The target was a bacterial methionyl/leucyl tRNA synthetase domain-containing protein.

Target sequence: MEVRNCKGCGRLFNYLGGPPLCPACVADLEKKFVEVKEYIRNNPQASVNQVSEDNDVSTKQIKQWIREERLAFTDDSPVGIECENCGAMIKTGRFCDACKSKLQNNLMSAIDKPKKVEPKKPVRDGERMRFLEK

Starting nanobody, numbered sequentially along its chain: ELQLVESGGGLVQAGGSLTVSCAASGRTISNYHIGWSRQAPGKERELVAVIYATGILSYADTVKGRFTISRDNAKNTLYLQMNSLKPEDTAMYYCAAHKLGSDGFNYWGQGTQVTVSG

A model of the two together, with the target as the first chain:
Amino acid sequence: MEVRNCKGCGRLFNYLGGPPLCPACVADLEKKFVEVKEYIRNNPQASVNQVSEDNDVSTKQIKQWIREERLAFTDDSPVGIECENCGAMIKTGRFCDACKSKLQNNLMSAIDKPKKVEPKKPVRDGERMRFLEK
Amino acid sequence: ELQLVESGGGLVQAGGSLTVSCAASGRTISNYHIGWSRQAPGKERELVAVIYATGILSYADTVKGRFTISRDNAKNTLYLQMNSLKPEDTAMYYCAAHKLGSDGFNYWGQGTQVTVSG
């Protein structure tokens, strides 16, 4: 158990792992996430920047929700975030499918070749997002 | 674009009471964790009281039982009721709000001076 300053409010709290935020700041973030989900439902064409501006939440936090698979770029978006292992463009999460497979097999250091190449991406709608229901 | 303006500071005798106010504009304060910080001459800034976006309240031990934070969402205004004031409560009192996903408090007012004599 470790005492730290909360990055949100600056108060000391007992850090048990995860984000460097006290429980009250975590609850505020969850409340904001609910607001952002409703905003995206009502504004399905909104970009990351529009979501950030209209809800006064950092783009860093929106990208964190994308890493946590709570939001995703649309499949036809020309943008995404980088796989944390190889840098490939993905629409949600931390790793692309190939790197997920490598990480699952990585105890034996085996490397699986990517078998297929996705063809083109058709789009120019930028950074639009949807919420993930699961 | 959240803007914060404090008012209501002044001179008060020890044992007295005072309410300071923070008028907000540009955004609705009910969506922020927002609070009061104070700084006495020659001292570090001290977080006094916070109301979180969820409604949870938190107070510094030095003011607990004497100070009450509240907000009026219809007026978009934050309050700090200060009772049983002591000379050590003398400070510039600042309204401050946190932008979610950022570090610390990001929106600040100009401050209002509270001076406790006697």

All structures and binding effects described here were predicted by computation, and none was measured.

Round 1 made the swaps Y59R and H98E in the starting binder. Y59, in CDR2, had no steady target contact, while H98, in CDR3, lay against target G8 and hydrogen-bonded to its backbone. Together, the swaps were predicted to strongly disfavor binding, and the starting design was kept. The variant could not be placed reliably on the target. A glutamate at 98 may have been a poor partner for the uncharged backbone around G8.

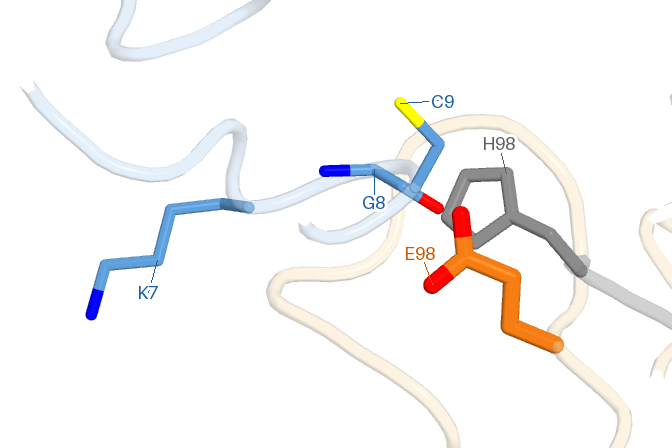
Binder swap H98E beside target K7, G8 and C9, with the old side chain gray, the new one orange and target residues blue. These views use one predicted model apiece and draw its polar contacts as dashes; only those that persist from model to model count as bonds in the text.

Round 2 combined H33A in CDR1 with S102D in CDR3. H33 had hydrogen-bonded to target D28 and the G8 backbone, whereas S102 only grazed target K7 and S58. After these swaps, the binder was predicted to hold the target far more tightly, and it became the best design so far. A33 only brushed D28, and D102 remained peripheral. Elsewhere, binder I56 gained packing against target A24 and binder G104 a backbone hydrogen bond with G8, while binder G101 lost its bond to target S58. Removing the histidine ring may have let the loops settle closer, or the aspartate may have complemented K7.

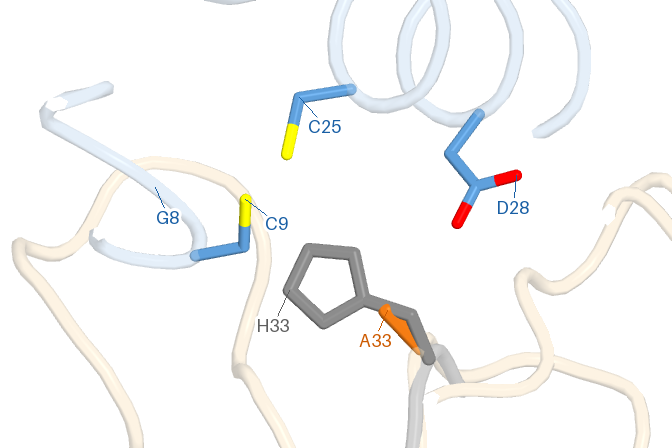
Binder swap H33A with target G8, C9, C25 and D28.

Round 3 introduced S30Y, Y52M and K99P. S30 had lightly touched target K31, Y52 had rested against target C9, A24 and D28, and K99 had contacted target V57 and formed a salt bridge with D56. Once the swaps were made, the modelled interaction was severely undermined, and they were dropped. No dependable binding geometry emerged. Loss of the aromatic ring, loss of the charge or a proline constraint on CDR3 could each have contributed.

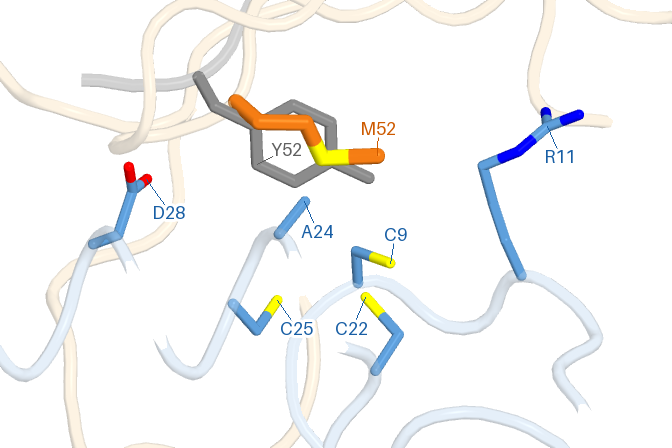
Binder swap Y52M, overlaid on the earlier pose, near target C9, A24 and D28.

Round 4 tested Y32H, G101H and G104A. Y32 had hydrogen-bonded to target D56, G101 had skimmed target S58 and Q61, and G104 had made backbone hydrogen bonds with target K7 and G8. Per the model, the set probably lowered affinity sharply, and it was not kept. The variant's placement was uncertain. Side chains at the two glycines may have crowded the loop, and the shorter histidine at 32 may not have reached D56.

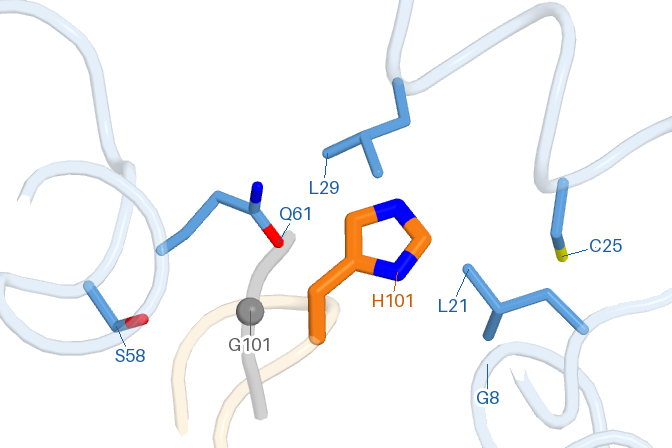
Binder swap G101H with target L29, S58 and Q61.

Round 5 made I29L, H98L and K99R. I29 had no lasting target contact, H98 still bonded to the target G8 backbone, and K99 paired with target D56. The variant showed about unchanged predicted binding, so the round 2 design remained the best so far. L98 gave up the hydrogen bond but lay against both G8 and C9. R99 kept the salt bridge and added hydrogen bonds to target S52 and the V57 backbone. These extra bonds brought no net gain, possibly because exposed polar groups bond just as well to water.

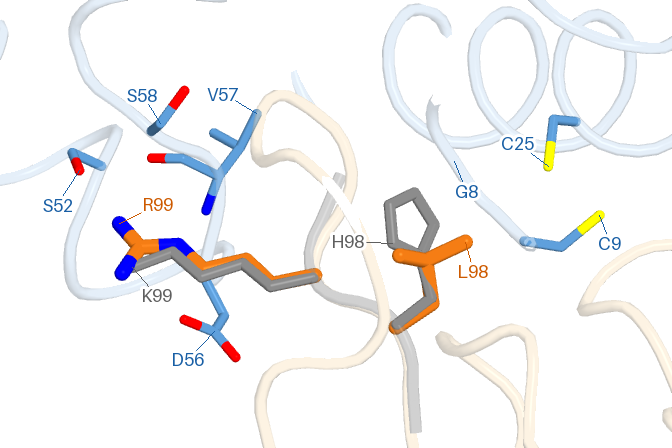
Binder swaps K99R and H98L with target G8, C9, S52, D56 and V57.

Round 6 shortened side chains through R27A, Y59A and F105V. R27 had formed a salt bridge with target D56 and a hydrogen bond to the E53 backbone, Y59 had grazed target R11, and F105 had covered target C9. In the predictions, the swaps appeared to compromise binding heavily, and they were discarded. No reliable complex was obtained. The lost charge at 27 and lost ring at 105 were the most evident explanations, though neither was tested alone.

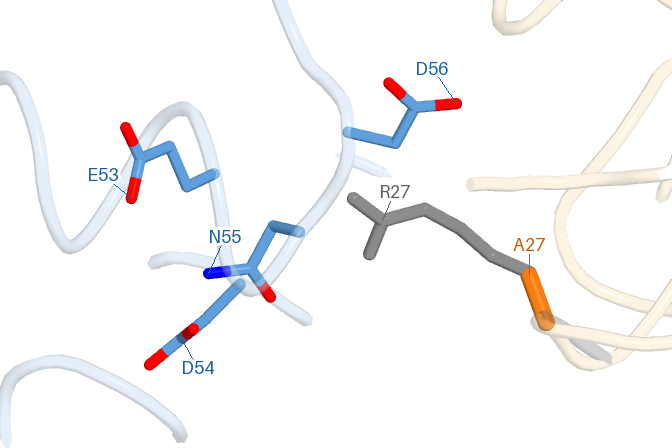
Binder swap R27A, overlaid on the earlier pose, near target E53 and D56.

Round 7 joined I29L and H98L to S58N in CDR2. Binder S58 had hydrogen-bonded to target R11 and H98 to the target G8 backbone, while I29 had no steady partner. The combination was predicted to favor binding and became the best design so far. L29 made no steady contact, N58 lay against R11 without the hydrogen bond, and L98 again covered G8 and C9. Binder R27 gained a salt bridge with target E53. Target D56 gained a hydrogen bond from binder N31 but lost its salt bridge with K99 and its hydrogen bond with Y107. Comparison with round 5 pointed to N58, or to keeping lysine at 99, as the difference, although the contacts did not clearly explain the gain.

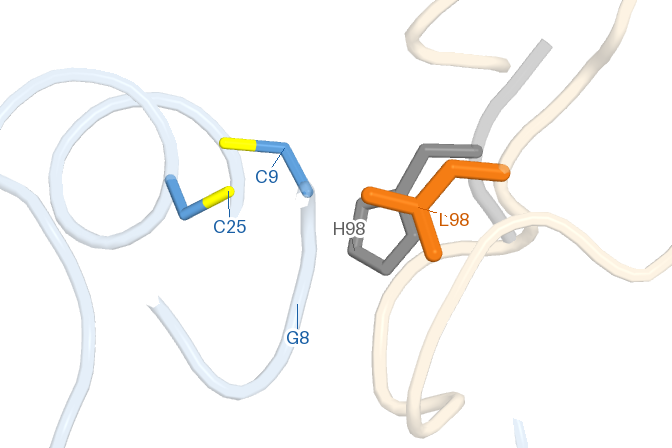
Binder swap H98L with target G8, C9 and C25.

Round 8 applied Y52F and N58D to this design. Y52 had contacted target C9, A24 and D28, and N58 had leaned on target R11. After the swaps, the binder was expected to hold the target far more loosely than the best design so far, and both were rejected. The model found no convincing arrangement. The earlier contacts did not explain this, since phenylalanine retained the ring and aspartate could in principle have paired with R11.

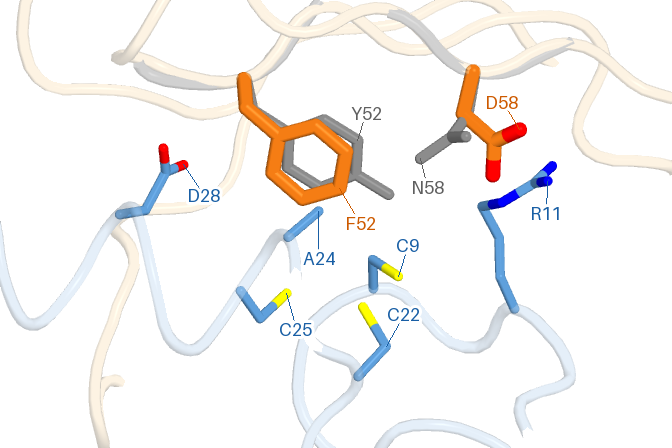
Binder swaps Y52F and N58D, overlaid on the earlier pose, near target C9, R11, A24 and D28.

Round 9 placed G101Y and D102K in CDR3. The G101 backbone had hydrogen-bonded to target S58, and D102 had lightly touched target K7, G8 and S58. With these swaps made, the computed interaction was greatly weakened, and neither was carried forward. The binding geometry was unresolved. Tyrosine may have been too bulky at 101, and a lysine at 102 may have been repelled by K7.

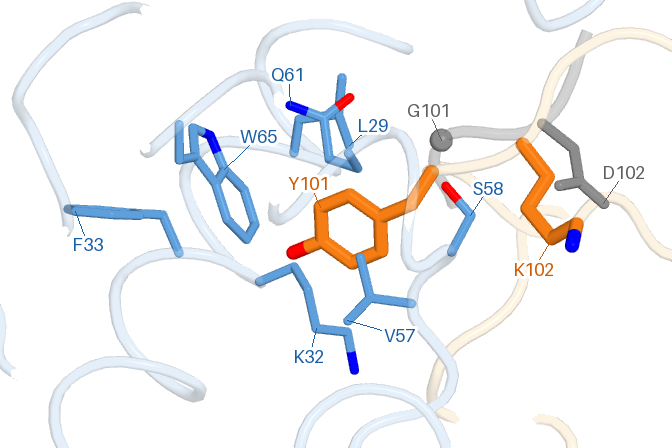
Binder swaps G101Y and D102K, overlaid on the earlier pose, near target L29, S58, Q61 and W65.

Round 10 comprised N31S, T54S and K99R. N31 had hydrogen-bonded to target D56, T54 had bonded to target D28 while contacting A27 and K31, and K99 had lain along target D56 and V57. According to the model, the swaps probably lowered affinity, and they were set aside. S31 lost D56, and S54 kept its hydrogen bonds but lost its packing. R99 formed a salt bridge with D56, yet binder L100 and G101 lost their backbone bonds to target S58. These losses plausibly outweighed the restored charge pair.

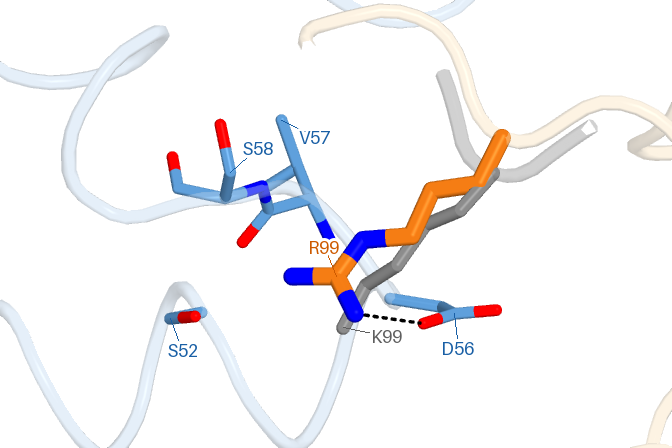
Binder swap K99R with target S52, D56, V57 and S58.

Round 11 paired A53Q with G101H. Both old residues had hydrogen-bonded through their backbones, A53 to target D28 and G101 to target S58. The variant showed much reduced predicted binding and was not retained. It had no well-defined position on the target. As in rounds 4 and 9, a large residue had replaced G101, which suggested limited room there, although the longer glutamine at 53 could also have interfered.

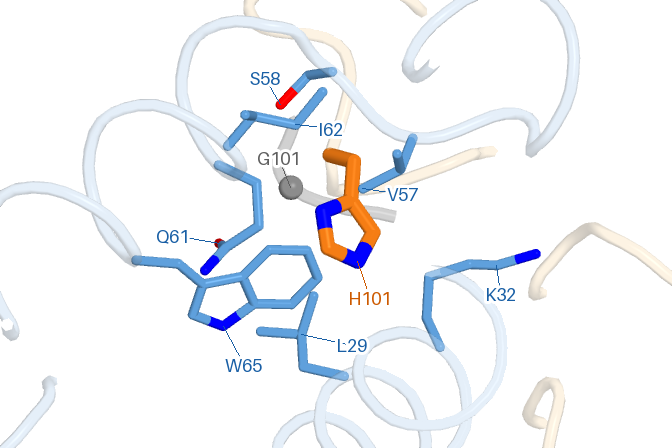
Binder swap G101H, overlaid on the earlier pose, near target V57, S58, Q61 and W65.

Round 12 made Y52N, Y59H and G104A. Y52 had sat against target C9, A24 and D28, Y59 had brushed target R11, and G104 had bonded to the backbone of target K7 and G8. In the calculations, these swaps appeared to impair binding severely, leaving the best design so far unchanged. New contacts could not be assigned with confidence. Asparagine probably could not cover the surface that tyrosine had, and alanine may have disturbed a backbone shape that required glycine.

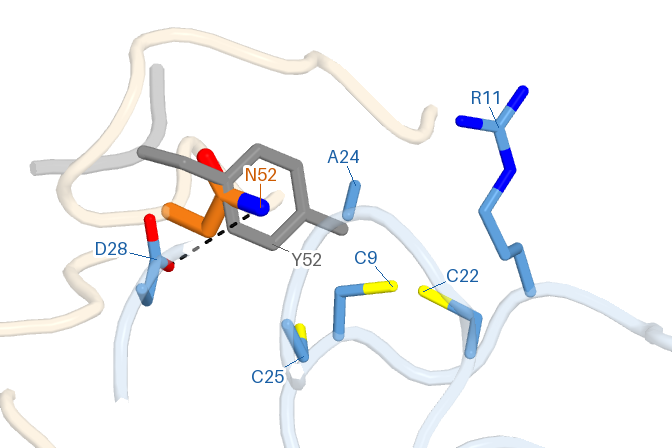
Binder swap Y52N with target C9, R11, A24 and D28.

Round 13 altered CDR2 with T54I and I56T. T54 had contacted target A27, D28 and K31, bonding to D28 through both backbone and hydroxyl, and I56 had rested on target A24. The pair was predicted to have a roughly neutral influence on binding and was not adopted. I54 kept the packing and the backbone bond, while T56 made no steady contact. The hydroxyl at 54 and the A24 contact therefore seemed dispensable, unless the two swaps offset each other.

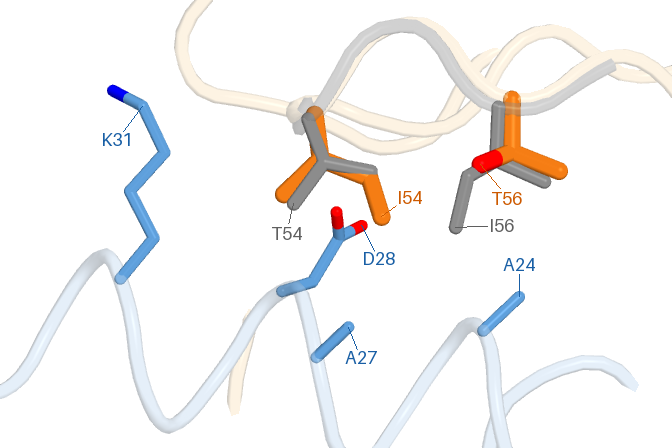
Binder swaps T54I and I56T with target A24, A27, D28 and K31.

Round 14 tested Y59I and L100Y. Y59 had only marginal contact with target R11, whereas L100 lay against target D28 and K32 and bonded to the target S58 backbone. After the swaps, the modelled binder held the target more loosely, and the variant was dropped. I59 had no steady contact. Y100 kept the backbone bond, hydrogen-bonded to D28 and touched target L29 in place of K32. Meanwhile, binder R27 lost its salt bridges and binder N31 its hydrogen bond to target D56, so the larger ring may have shifted the binder at the expense of CDR1.

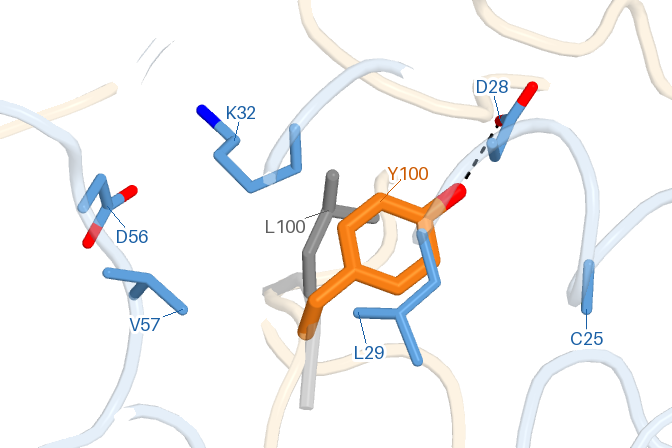
Binder swap L100Y with target D28, L29, K32 and D56.

Round 15 combined L100Y with F105T. L100 had contacted target D28, K32 and S58, and F105 had lain over target C9. Once both were replaced, the predicted interaction was badly undermined, and the swaps were not kept. No trustworthy complex was modelled. Because Y100 had still allowed a defined interface in round 14, the small polar residue at 105 was the likelier cause of the larger drop.

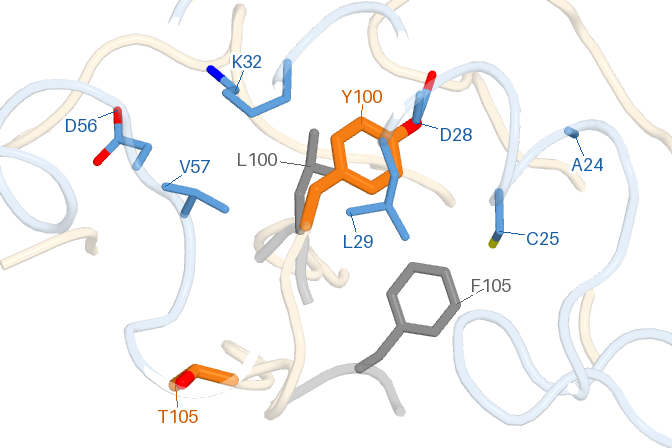
Binder swaps L100Y and F105T, overlaid on the earlier pose, near target C25, D28, L29 and K32.

Round 16 introduced L100P and G104P. Both old residues had paired backbone to backbone with the target, L100 with S58 and G104 with K7 and G8. Per the model, the prolines probably cut affinity steeply, and they were rejected. The variant's orientation remained uncertain. Proline lacks a backbone amide hydrogen and restricts loop shape, so it could have disrupted either pairing.

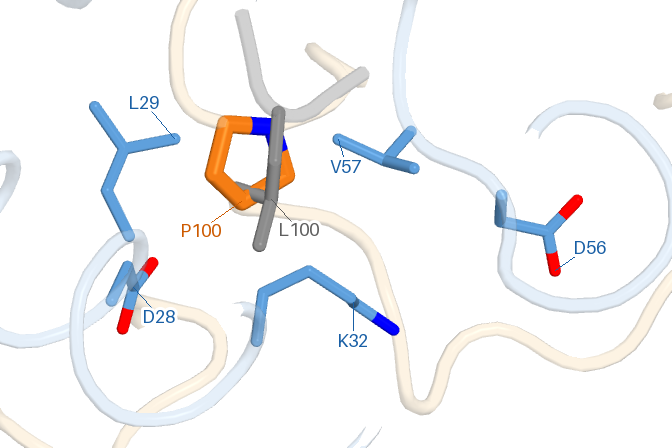
Binder swap L100P, overlaid on the earlier pose, near target D28, K32 and V57.

Round 17 made T28N and A53P. T28 had only skimmed target D56, while the A53 backbone had hydrogen-bonded to target D28. In the predictions, the pair appeared to compromise binding greatly, and it was discarded. No reliable contacts could be read. Proline at 53 would have removed the amide hydrogen offered to D28, a more plausible cause than the peripheral swap at binder position 28.

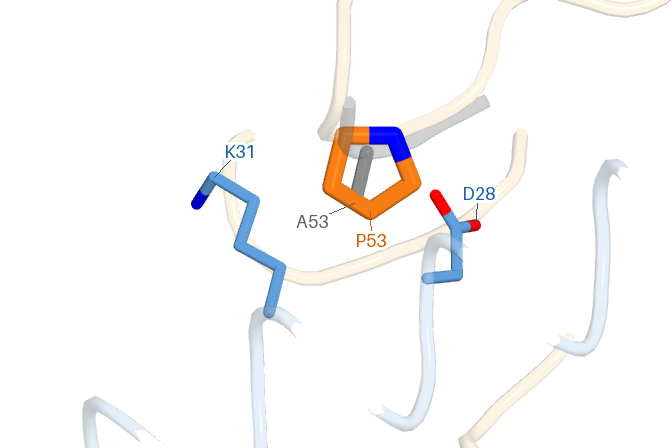
Binder swap A53P, overlaid on the earlier pose, near target D28 and K31.

The best design overall came from round 7. It carried H33A and S102D together with I29L, S58N and H98L. Its interface was modelled with confidence, and its predicted binding ranked far above that of the start.

Final sequence: ELQLVESGGGLVQAGGSLTVSCAASGRTLSNYAIGWSRQAPGKERELVAVIYATGILNYADTVKGRFTISRDNAKNTLYLQMNSLKPEDTAMYYCAALKLGDDGFNYWGQGTQVTVSG

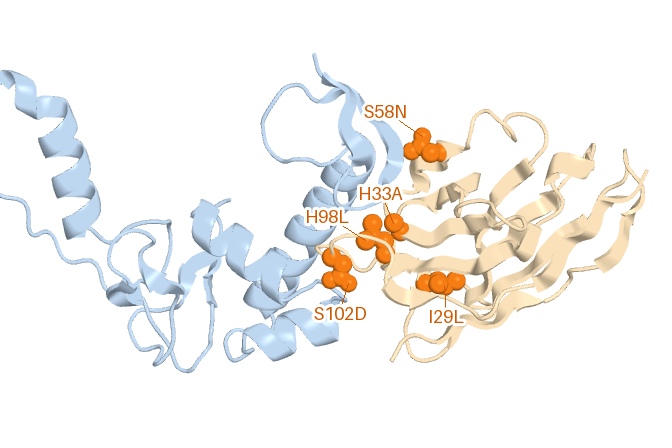
The final complex, with the target pale blue, the binder pale orange and side chains that differ from the start as orange spheres.

Overall, the predictions favored a binder that met the target's acidic E53 and D56 with a positive charge and hydrogen-bond donors, supplied by R27, N31 and Y32, with K99 alongside. Around target G8, C9 and A24, they favored aromatic or nonpolar side chains at binder Y52, L98 and F105, with a small alanine at 33. Target D28 was served by the backbones of binder A53 and T54 and by leucine at 100, and either threonine or isoleucine provided packing at 54. On the target's basic side, binder D103 formed salt bridges with K7 and K60, with D102 nearby, while binder L47 and N58 lay against R11. Backbone hydrogen bonds from binder L100, G101 and G104 tied CDR3 to target S58, K7 and G8.

The predictions disfavored variants that replaced the binder's glycines at 101 or 104, put proline at 53, 99, 100 or 104, placed an acid at 58 or 98, or gave up R27, Y52 or F105. Every variant lacking Y59 also ranked lower, despite that residue's minimal contact. Because swaps were always made in groups, these preferences were inferences about individual positions, and added hydrogen bonds alone were no guarantee of better predicted binding.